# Fitting a nanobody to the strands of ApaG

A proline sits in one of the strands of *Deinococcus* protein ApaG, our target, and the starting nanobody gathers side chains around it. Nearby lie leucines, histidines and glutamates. All structures and outcomes here are computed from models of the interface, not measured.

Target sequence: MVRSMSVIVQVTPEFRPDASRTGLYVFSYHIRLENLLPVRIQLMARHWVIEEAQGETTVVEGEGVIGLQPVIESGASFEYSSWVQVKRLPAFMRGHYLCLNAEHEPFQVNIPMFTLRLPGEVLN

Starting nanobody: QVQLQESGGGLVQAGGSLRLSCVASGRIDSNSFMVWFRQAPGKERKFVAAILRTRADYAESVKGRFTISRDNAKNTVHLQMNSLKPEDTAVYYCHSVRLRDMRFYWGKGTQVTVSS

Folding the sequences together gives this model.
């Protein structure tokens, strides 16, 4: 298998019923970034687009993740968890990170779209 | 479309100062990543200084001598260069990355020459 020369982003969302109520749905999401590039990188900023059912779109962006701008060595991974709340389901999240390579050159790391939904729901 | 224009380069004696400016034709918001690179003849382009929102970072060779700042109201980034050395001689390039859409912009560069 030929591995991509890239950064792999895996996202695992989880509904949090204890923190939720009708009209206010809370999800945690766990992210694993794996650096398959031959050089170290640094995660500098994030840009999220959250699209809720019936058209509401929210943009969240800022420096770092969870208060950090981690350096991820070649072949290493960084993992973190965060939370999101939405008023309507299903909702969809996507976005990207701004990263730097070892030469301080900026580049984009894509975040694949994932769905926020209640367990057992079928999306059409 | 954003276009970047550097200015403020020139010839200066060692120990002197220059202030570089980079003006953007489009809006630079606080989430744009702004970087100065420099390239000496026959050498690779090297990082000098960067700013994201209010946080600045510097190459080790310029720490304490150079200061990067931004004026978002004027769509401008500055590089104040003090205590200049002959090894600072290079073309200085302004680079911008807009976080919202990851569009990359480069200026055409401004020459800085430091004579002994």
């Amino acid at each position: 298998m030929v591995r991509s020369m890239s950064v792999i982003v895996q996202v695992t969302p989880e509904f949090r019923p204890d923190a939720s109520r009708t009209g206010l749905y809370v999800f945690s999401y766990h992210i694993r970034l794996e650096n398959l590039l031959p050089v170290r990188i640094q995660l500098m900023a994030r840009h999220w687009v959250i699209e809720e059912a019936q058209g509401e779109t929210t943009v969240v962006e800022g420096e770092g993740v969870i208060g950090l701008q981690p350096v991820i060595e070649s072949g290493a991974s960084f993992e973190y968890s965060s939370w999101v709340q939405v008023k309507r389901l299903p909702a969809f999240m996507r976005g990207h990170y701004l990263c730097l390579n070892a030469e301080h050159e900026p580049f984009q790391v894509n975040i694949p779209m994932f769905t926020l939904r209640l367990p057992g729901e079928v999306l059409n | 479309q954003v276009q970047l224009q550097e200015s403020g380069g020139g010839l200066v004696q060692a120990g002197g100062s220059l202030r570089l400016s980079c003006v953007a034709s489009g809006r630079i918001d606080s989430n744009s990543f702004m970087v100065w690179f420099r390239q000496a003849p026959g050498k690779e382009r090297k990082f000098v200084a960067a700013i994201l929102r209010t946080r600045a970072d510097y190459a080790e060779s310029v720490k304490g001598r150079f200061t990067i700042s931004r004026d978002n109201a004027k769509n401008t980034v500055h590089l104040q260069m003090n205590s200049l050395k002959p090894e600072d001689t290079a073309v200085y390039y302004c680079h911008s990355v807009r976080l919202r859409d990851m569009r990359f912009y480069w200026g055409k560069g401004t020459q800085v020459t430091v004579s002994s």

Numbering is sequential along each chain, with no antibody scheme. ApaG residues are labelled "target"; all others belong to the binder. Each variant is built on, and compared with, the best design so far, called the working design.

## The CDR3 and CDR2 loops

M102 in CDR3 lies against target H96, L98 and Q108. Is M102Y an improvement?

Result: No, it is predicted to be a large step backward. The variant cannot be placed reliably on ApaG. A rigid ring may not fit where flexible methionine does.

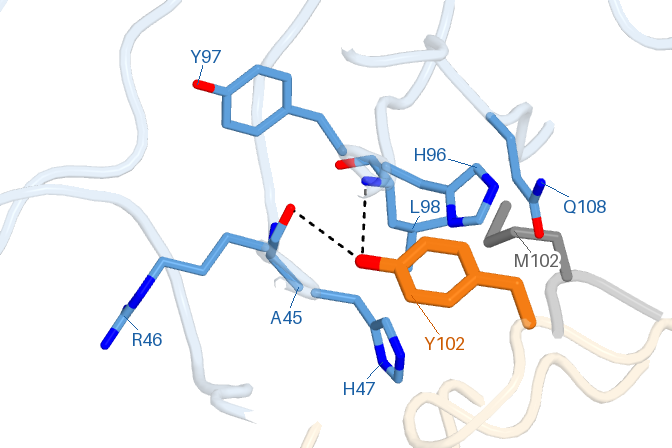
M102Y near target H96, L98 and Q108, with the old side chain gray, the new one orange and target residues blue. Throughout, dashed lines are the polar contacts of just the one model drawn; some don't hold up in repeat predictions, and the text doesn't count them.

R53 in CDR2 touches target E63, while R103 in CDR3 has no lasting contact. Does R53Y with R103K impair binding?

Result: No, predicted binding improves, and both substitutions enter the working design. Y53 covers target G62 and E63, though L52 leaves target E63 and L99 leaves target R46. A ring may lie well over glycine's exposed backbone, but neither substitution is tested alone.

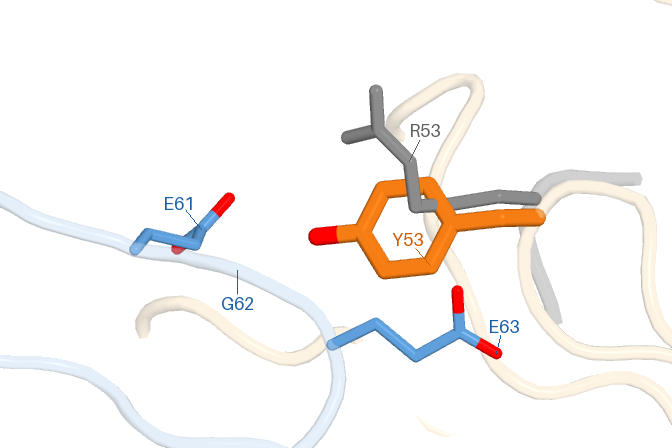
R53Y beside target E61, G62 and E63.

F33 in CDR1 meets target L98, L100 and P106. L99 in CDR3 touches target A45, H47 and E61, and its backbone hydrogen-bonds to target H96. Does F33I with L99D make a better, worse or equivalent binder?

Result: A far worse one, by prediction. No dependable arrangement emerges. One plausible cause is aspartate's negative charge close to target E61.

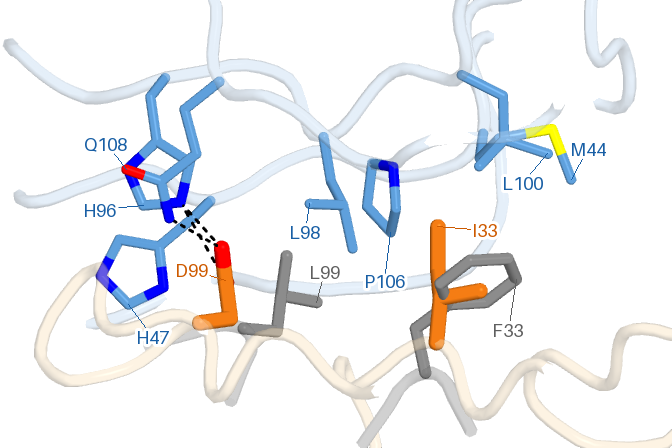
F33I and L99D with target H47, H96, L98 and P106.

R100 rests on target H47 and hydrogen-bonds to it through the backbone; D101 grazes target H96. Is R100F with D101S positive, negative or null for affinity?

Result: Most likely strongly negative, the prediction says. The binder's position becomes uncertain, so contacts cannot show which substitution is responsible.

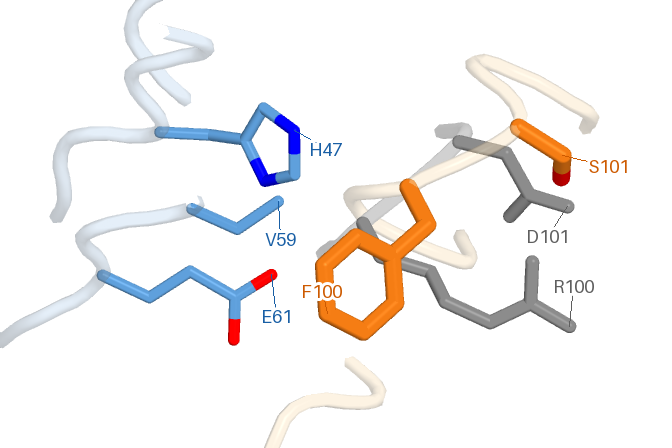
R100F and D101S near target H47, V59 and E61.

L52 in CDR2 leans on target M44, and R100 on target H47. Would L52H with R100M be worth keeping?

Result: No, predicted binding declines sharply. H52 only brushes target A45 and E63, and Y53 leaves target G62. M100 still touches target H47 but lacks the backbone hydrogen bond. Losses in both loops may add up.

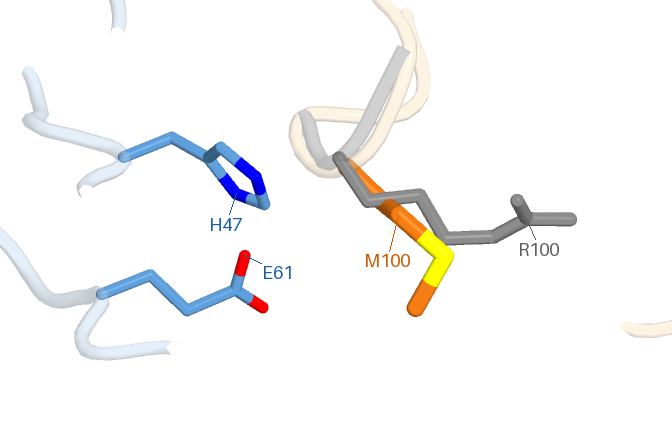
R100M beside target H47 and E61.

D101 skims target H96, and M102 spans target H96, L98 and Q108. Should we expect D101L with M102I to improve the binder?

Result: No, expect a steep decline. The model finds no convincing placement. Branched isoleucine, like tyrosine, may be a poor match for methionine's space, though D101L could also contribute.

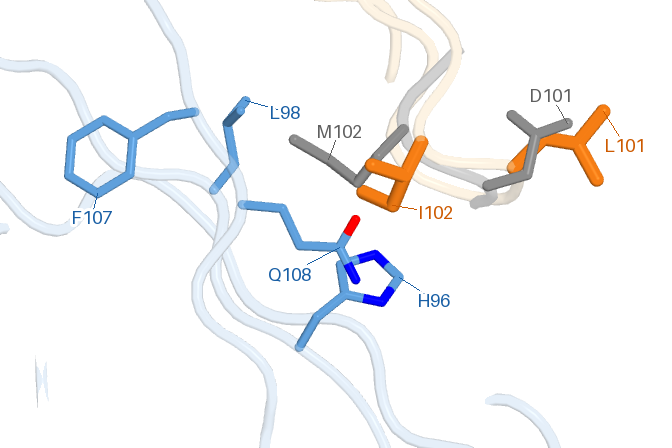
D101L and M102I with target H96, L98, F107 and Q108.

## From the target's proline patch to its H47

F33 sits on target L98, L100 and P106, while D101 just reaches target H96. Is F33W with D101N an improvement?

Result: No, it is modelled as a major setback. W33 keeps those partners and adds target M44, and M102 gains target F107. However, N101 makes no stable contact and framework F37 loses target E105. The larger ring may shift the binder; added contacts need not mean a better fit.

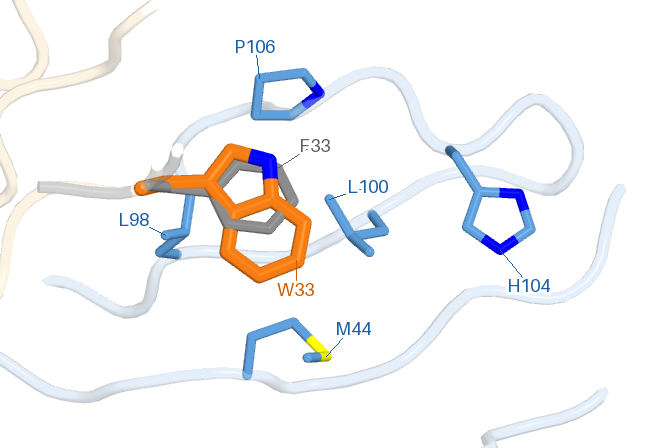
F33W among target M44, L98, L100 and P106.

V97 in CDR3 presses on target P106. Does V97I impair binding?

Result: Yes, predicted binding is severely impaired. I97 still meets target P106, but F37 again loses target E105. The space may be so tight that an extra methylene displaces the framework.

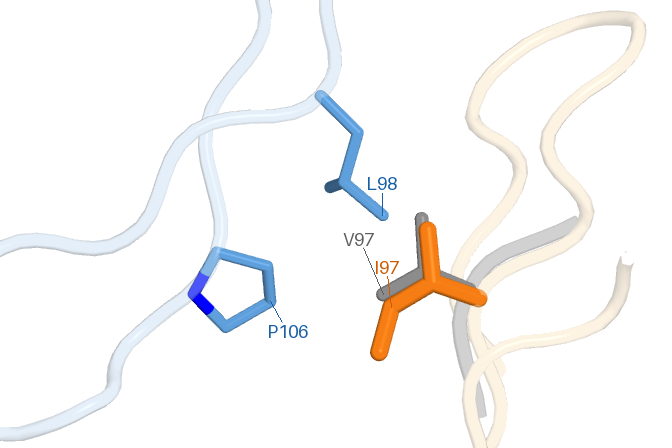
V97I beside target L98 and P106.

F33 contacts target L98, L100 and P106; L99 contacts target A45, H47, E61 and H96. Is F33L with L99F better, worse or equivalent?

Result: Worse, as computed. L33 lets go of target L100. F99 keeps its backbone hydrogen bond and spreads onto target R46, H96 and L98. Either crowding by the ring or the lost contact could be the cost.

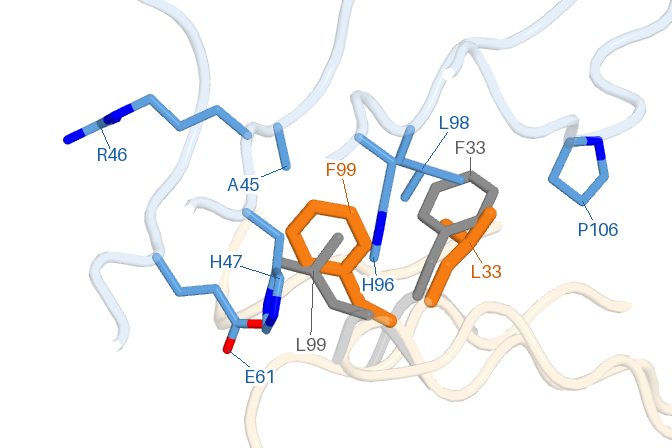
F33L and L99F with target A45, H47, L98 and P106.

L99 lies among target A45, H47 and E61, and R100 holds target H47. How does L99R with R100Y rate for affinity: positive, negative or null?

Result: Very negative, according to the prediction. No trustworthy complex forms. A long, charged side chain may suit leucine's space poorly, but tyrosine's share is unknown.

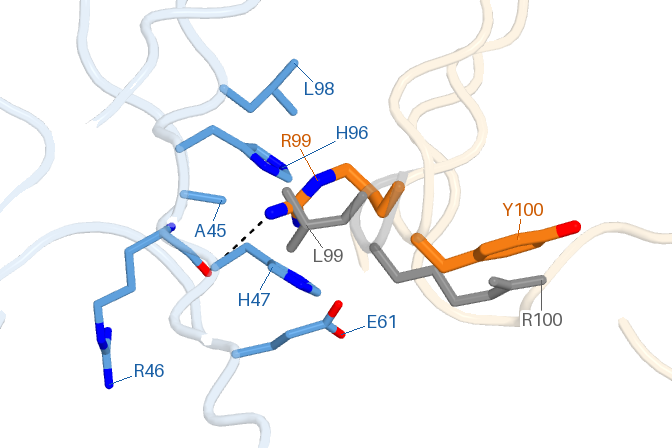
L99R and R100Y near target A45, H47, E61 and H96.

## The acidic strand at target E61 and E63

N31 in CDR1 hydrogen-bonds to target E61. If N31R were adopted, would it be worth keeping?

Result: Not especially; predicted binding hardly changes, so N31 stays. R31 forms a salt bridge with target E61, and F37 gains target H104. The cost of shedding water and ordering a long side chain may cancel the attraction.

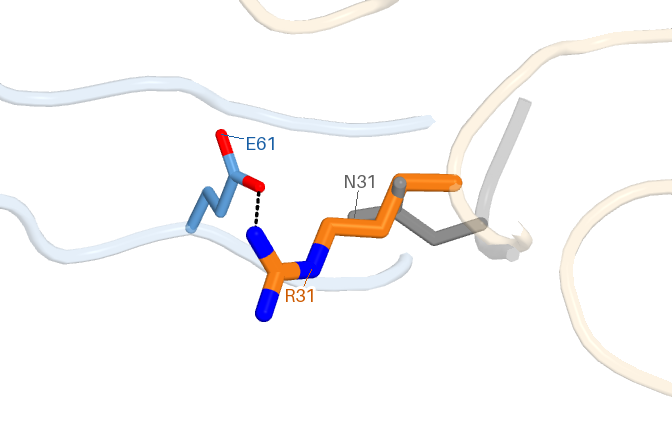
N31R beside target E61.

L52 touches target M44, and Y53 covers target G62 and E63. Should we expect improvement from L52Y with Y53F?

Result: No, expect no meaningful change; neither is kept. Y52 retains target M44 and F53 adds target A45. F33 trades target L100 and P106 for target M44 and A45, R55 gains target E63, and D57 loses its hydrogen bond to target H104. Gains and losses seem to balance.

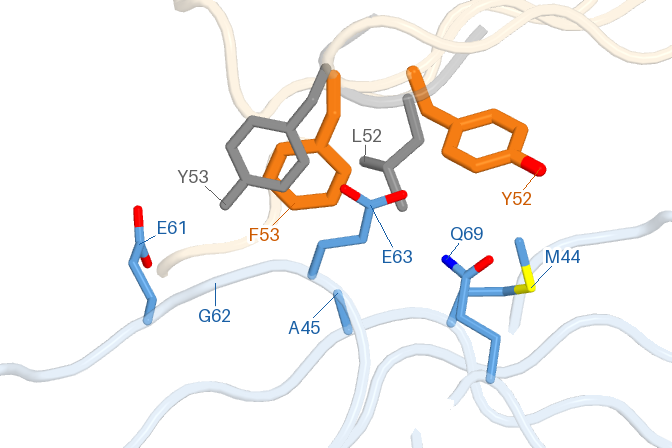
L52Y and Y53F with target M44, A45, G62 and E63.

R100 engages target H47 by packing and a backbone hydrogen bond. Is R100T an improvement over the working design?

Result: Yes, a predicted improvement, and it is carried forward. T100 stays against target H47 but now hydrogen-bonds to target E61, and L99 regains target R46. A hydroxyl close to the backbone probably suits this spot; the phenylalanine, methionine and tyrosine tried here cannot offer one so near.

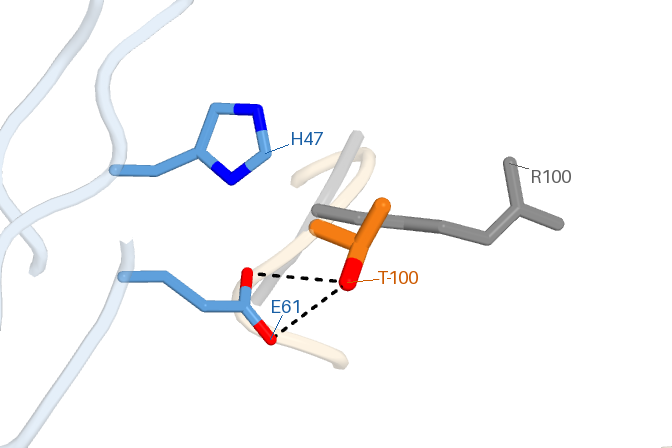
R100T with target H47 and E61.

## Across the sheet, from target M44 to F107

L52 now only grazes target M44, A45, E63 and L98, while F104 in CDR3 rests on target P106 and F107. Does L52P with F104W impair binding?

Result: Yes, modelled binding suffers badly. The binder has no reliable placement. Proline could distort CDR2, tryptophan could crowd target P106, or both.

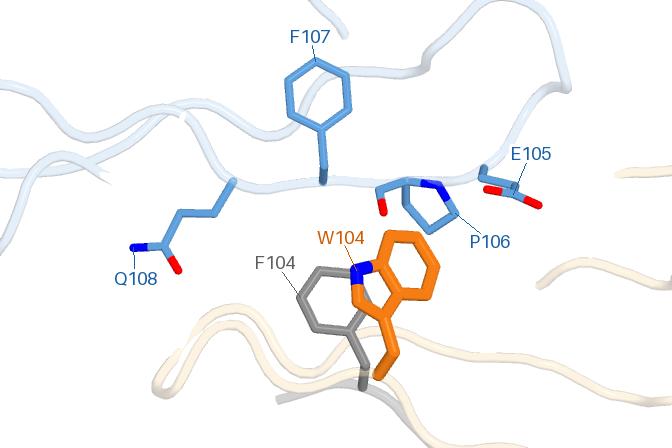
F104W, overlaid on the earlier design's pose, near target E105, P106, F107 and Q108.

F33 lies on target L98, L100 and P106, and L99 on target A45, R46, H47 and E61. Does F33L with L99V give a better, worse or equivalent binder?

Result: A better one, by prediction, and both join the working design. L33 keeps target L98 and P106. V99 keeps target A45 and E61 and the backbone bond to target H96. T100 adds a backbone hydrogen bond to target E61, and R55 reaches target E63. F33L fared worse alongside L99F, suggesting that compact valine lets CDR3 settle closer, although that earlier variant also lacked T100.

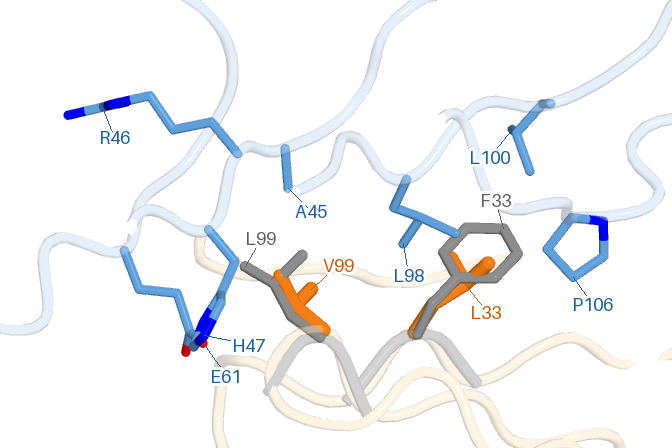
F33L and L99V with target A45, E61, L98 and P106.

Y53 covers target G62 and E63, and V99 touches target A45 and E61. Is Y53G with V99I positive, negative or null for affinity?

Result: Most likely negative, the model indicates. G53 makes a backbone hydrogen bond to target E63, which L52 gains and R55 loses, and V97 reaches target L98. I99 leaves target E61, while T100 loses target H47 and its backbone bond to target E61. Removing the ring and enlarging position 99 may both contribute.

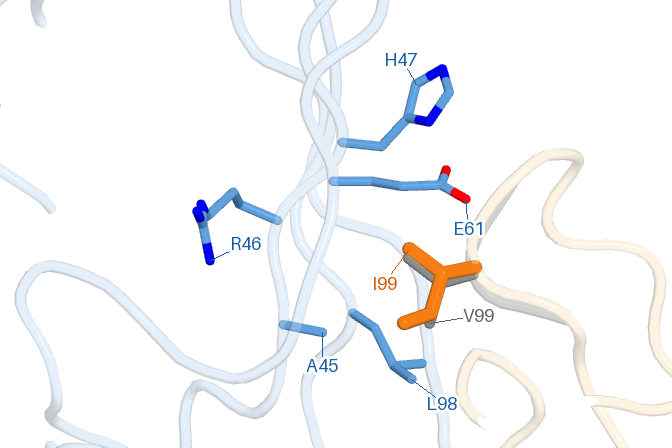
V99I near target A45, H47 and E61.

L52 rests against target M44. Would L52P alone be worth keeping?

Result: No, predicted binding falls greatly. P52 still touches target M44, N31 packs against target E61, and V97 gains target L98. Yet R55 leaves target E63, and T100 loses target H47 and its backbone bond to target E61. Proline's backbone constraint may shift how the whole binder sits.

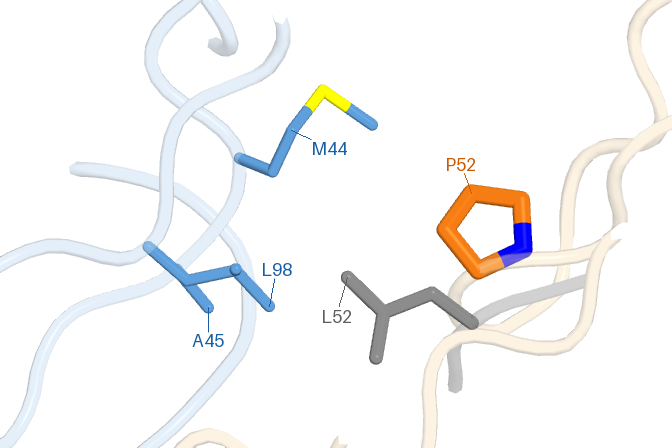
L52P beside target M44, A45 and L98.

## The whole interface

The best design carries F33L, R53Y, L99V, R100T and R103K. It is predicted to bind far better than the start, with a confidently modelled interface.

Final sequence: QVQLQESGGGLVQAGGSLRLSCVASGRIDSNSLMVWFRQAPGKERKFVAAILYTRADYAESVKGRFTISRDNAKNTVHLQMNSLKPEDTAVYYCHSVRVTDMKFYWGKGTQVTVSS

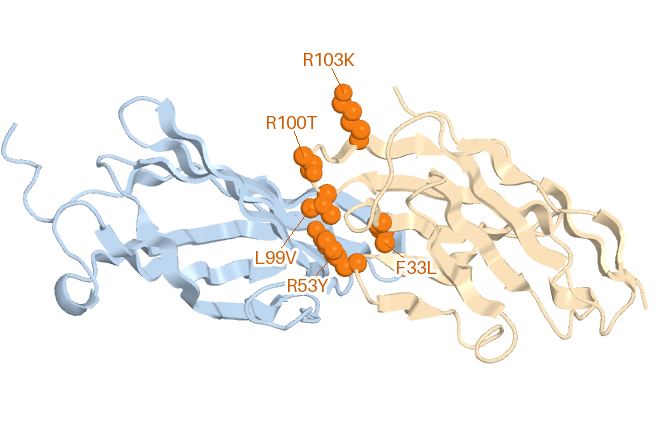
The final complex, with the target pale blue, the binder pale orange and side chains that differ from the start as orange spheres.

The predictions favor closely fitted nonpolar side chains over target L98 and P106, supplied by binder L33, V97, M102 and F104. Near target E61, they favor a compact hydrophobic residue at binder position 99, its backbone bonded to target H96, and a short hydrogen-bonding threonine at 100. CDR2 does best with an aromatic ring at 53 over target G62 and E63, and leucine or tyrosine at 52 against target M44. Polar links complete the site: N31 to target E61, R55 to target Q69, D57 to target H104, and a salt bridge from framework R45 to target E105.

Single substitutions argue against proline at 52, isoleucine at 97 and tyrosine at 102. Less firmly, because they come in pairs, the predictions also disfavor tryptophan at 33 or 104, glycine at 53, charge or extra bulk at 99, and large, mostly nonpolar side chains at 100.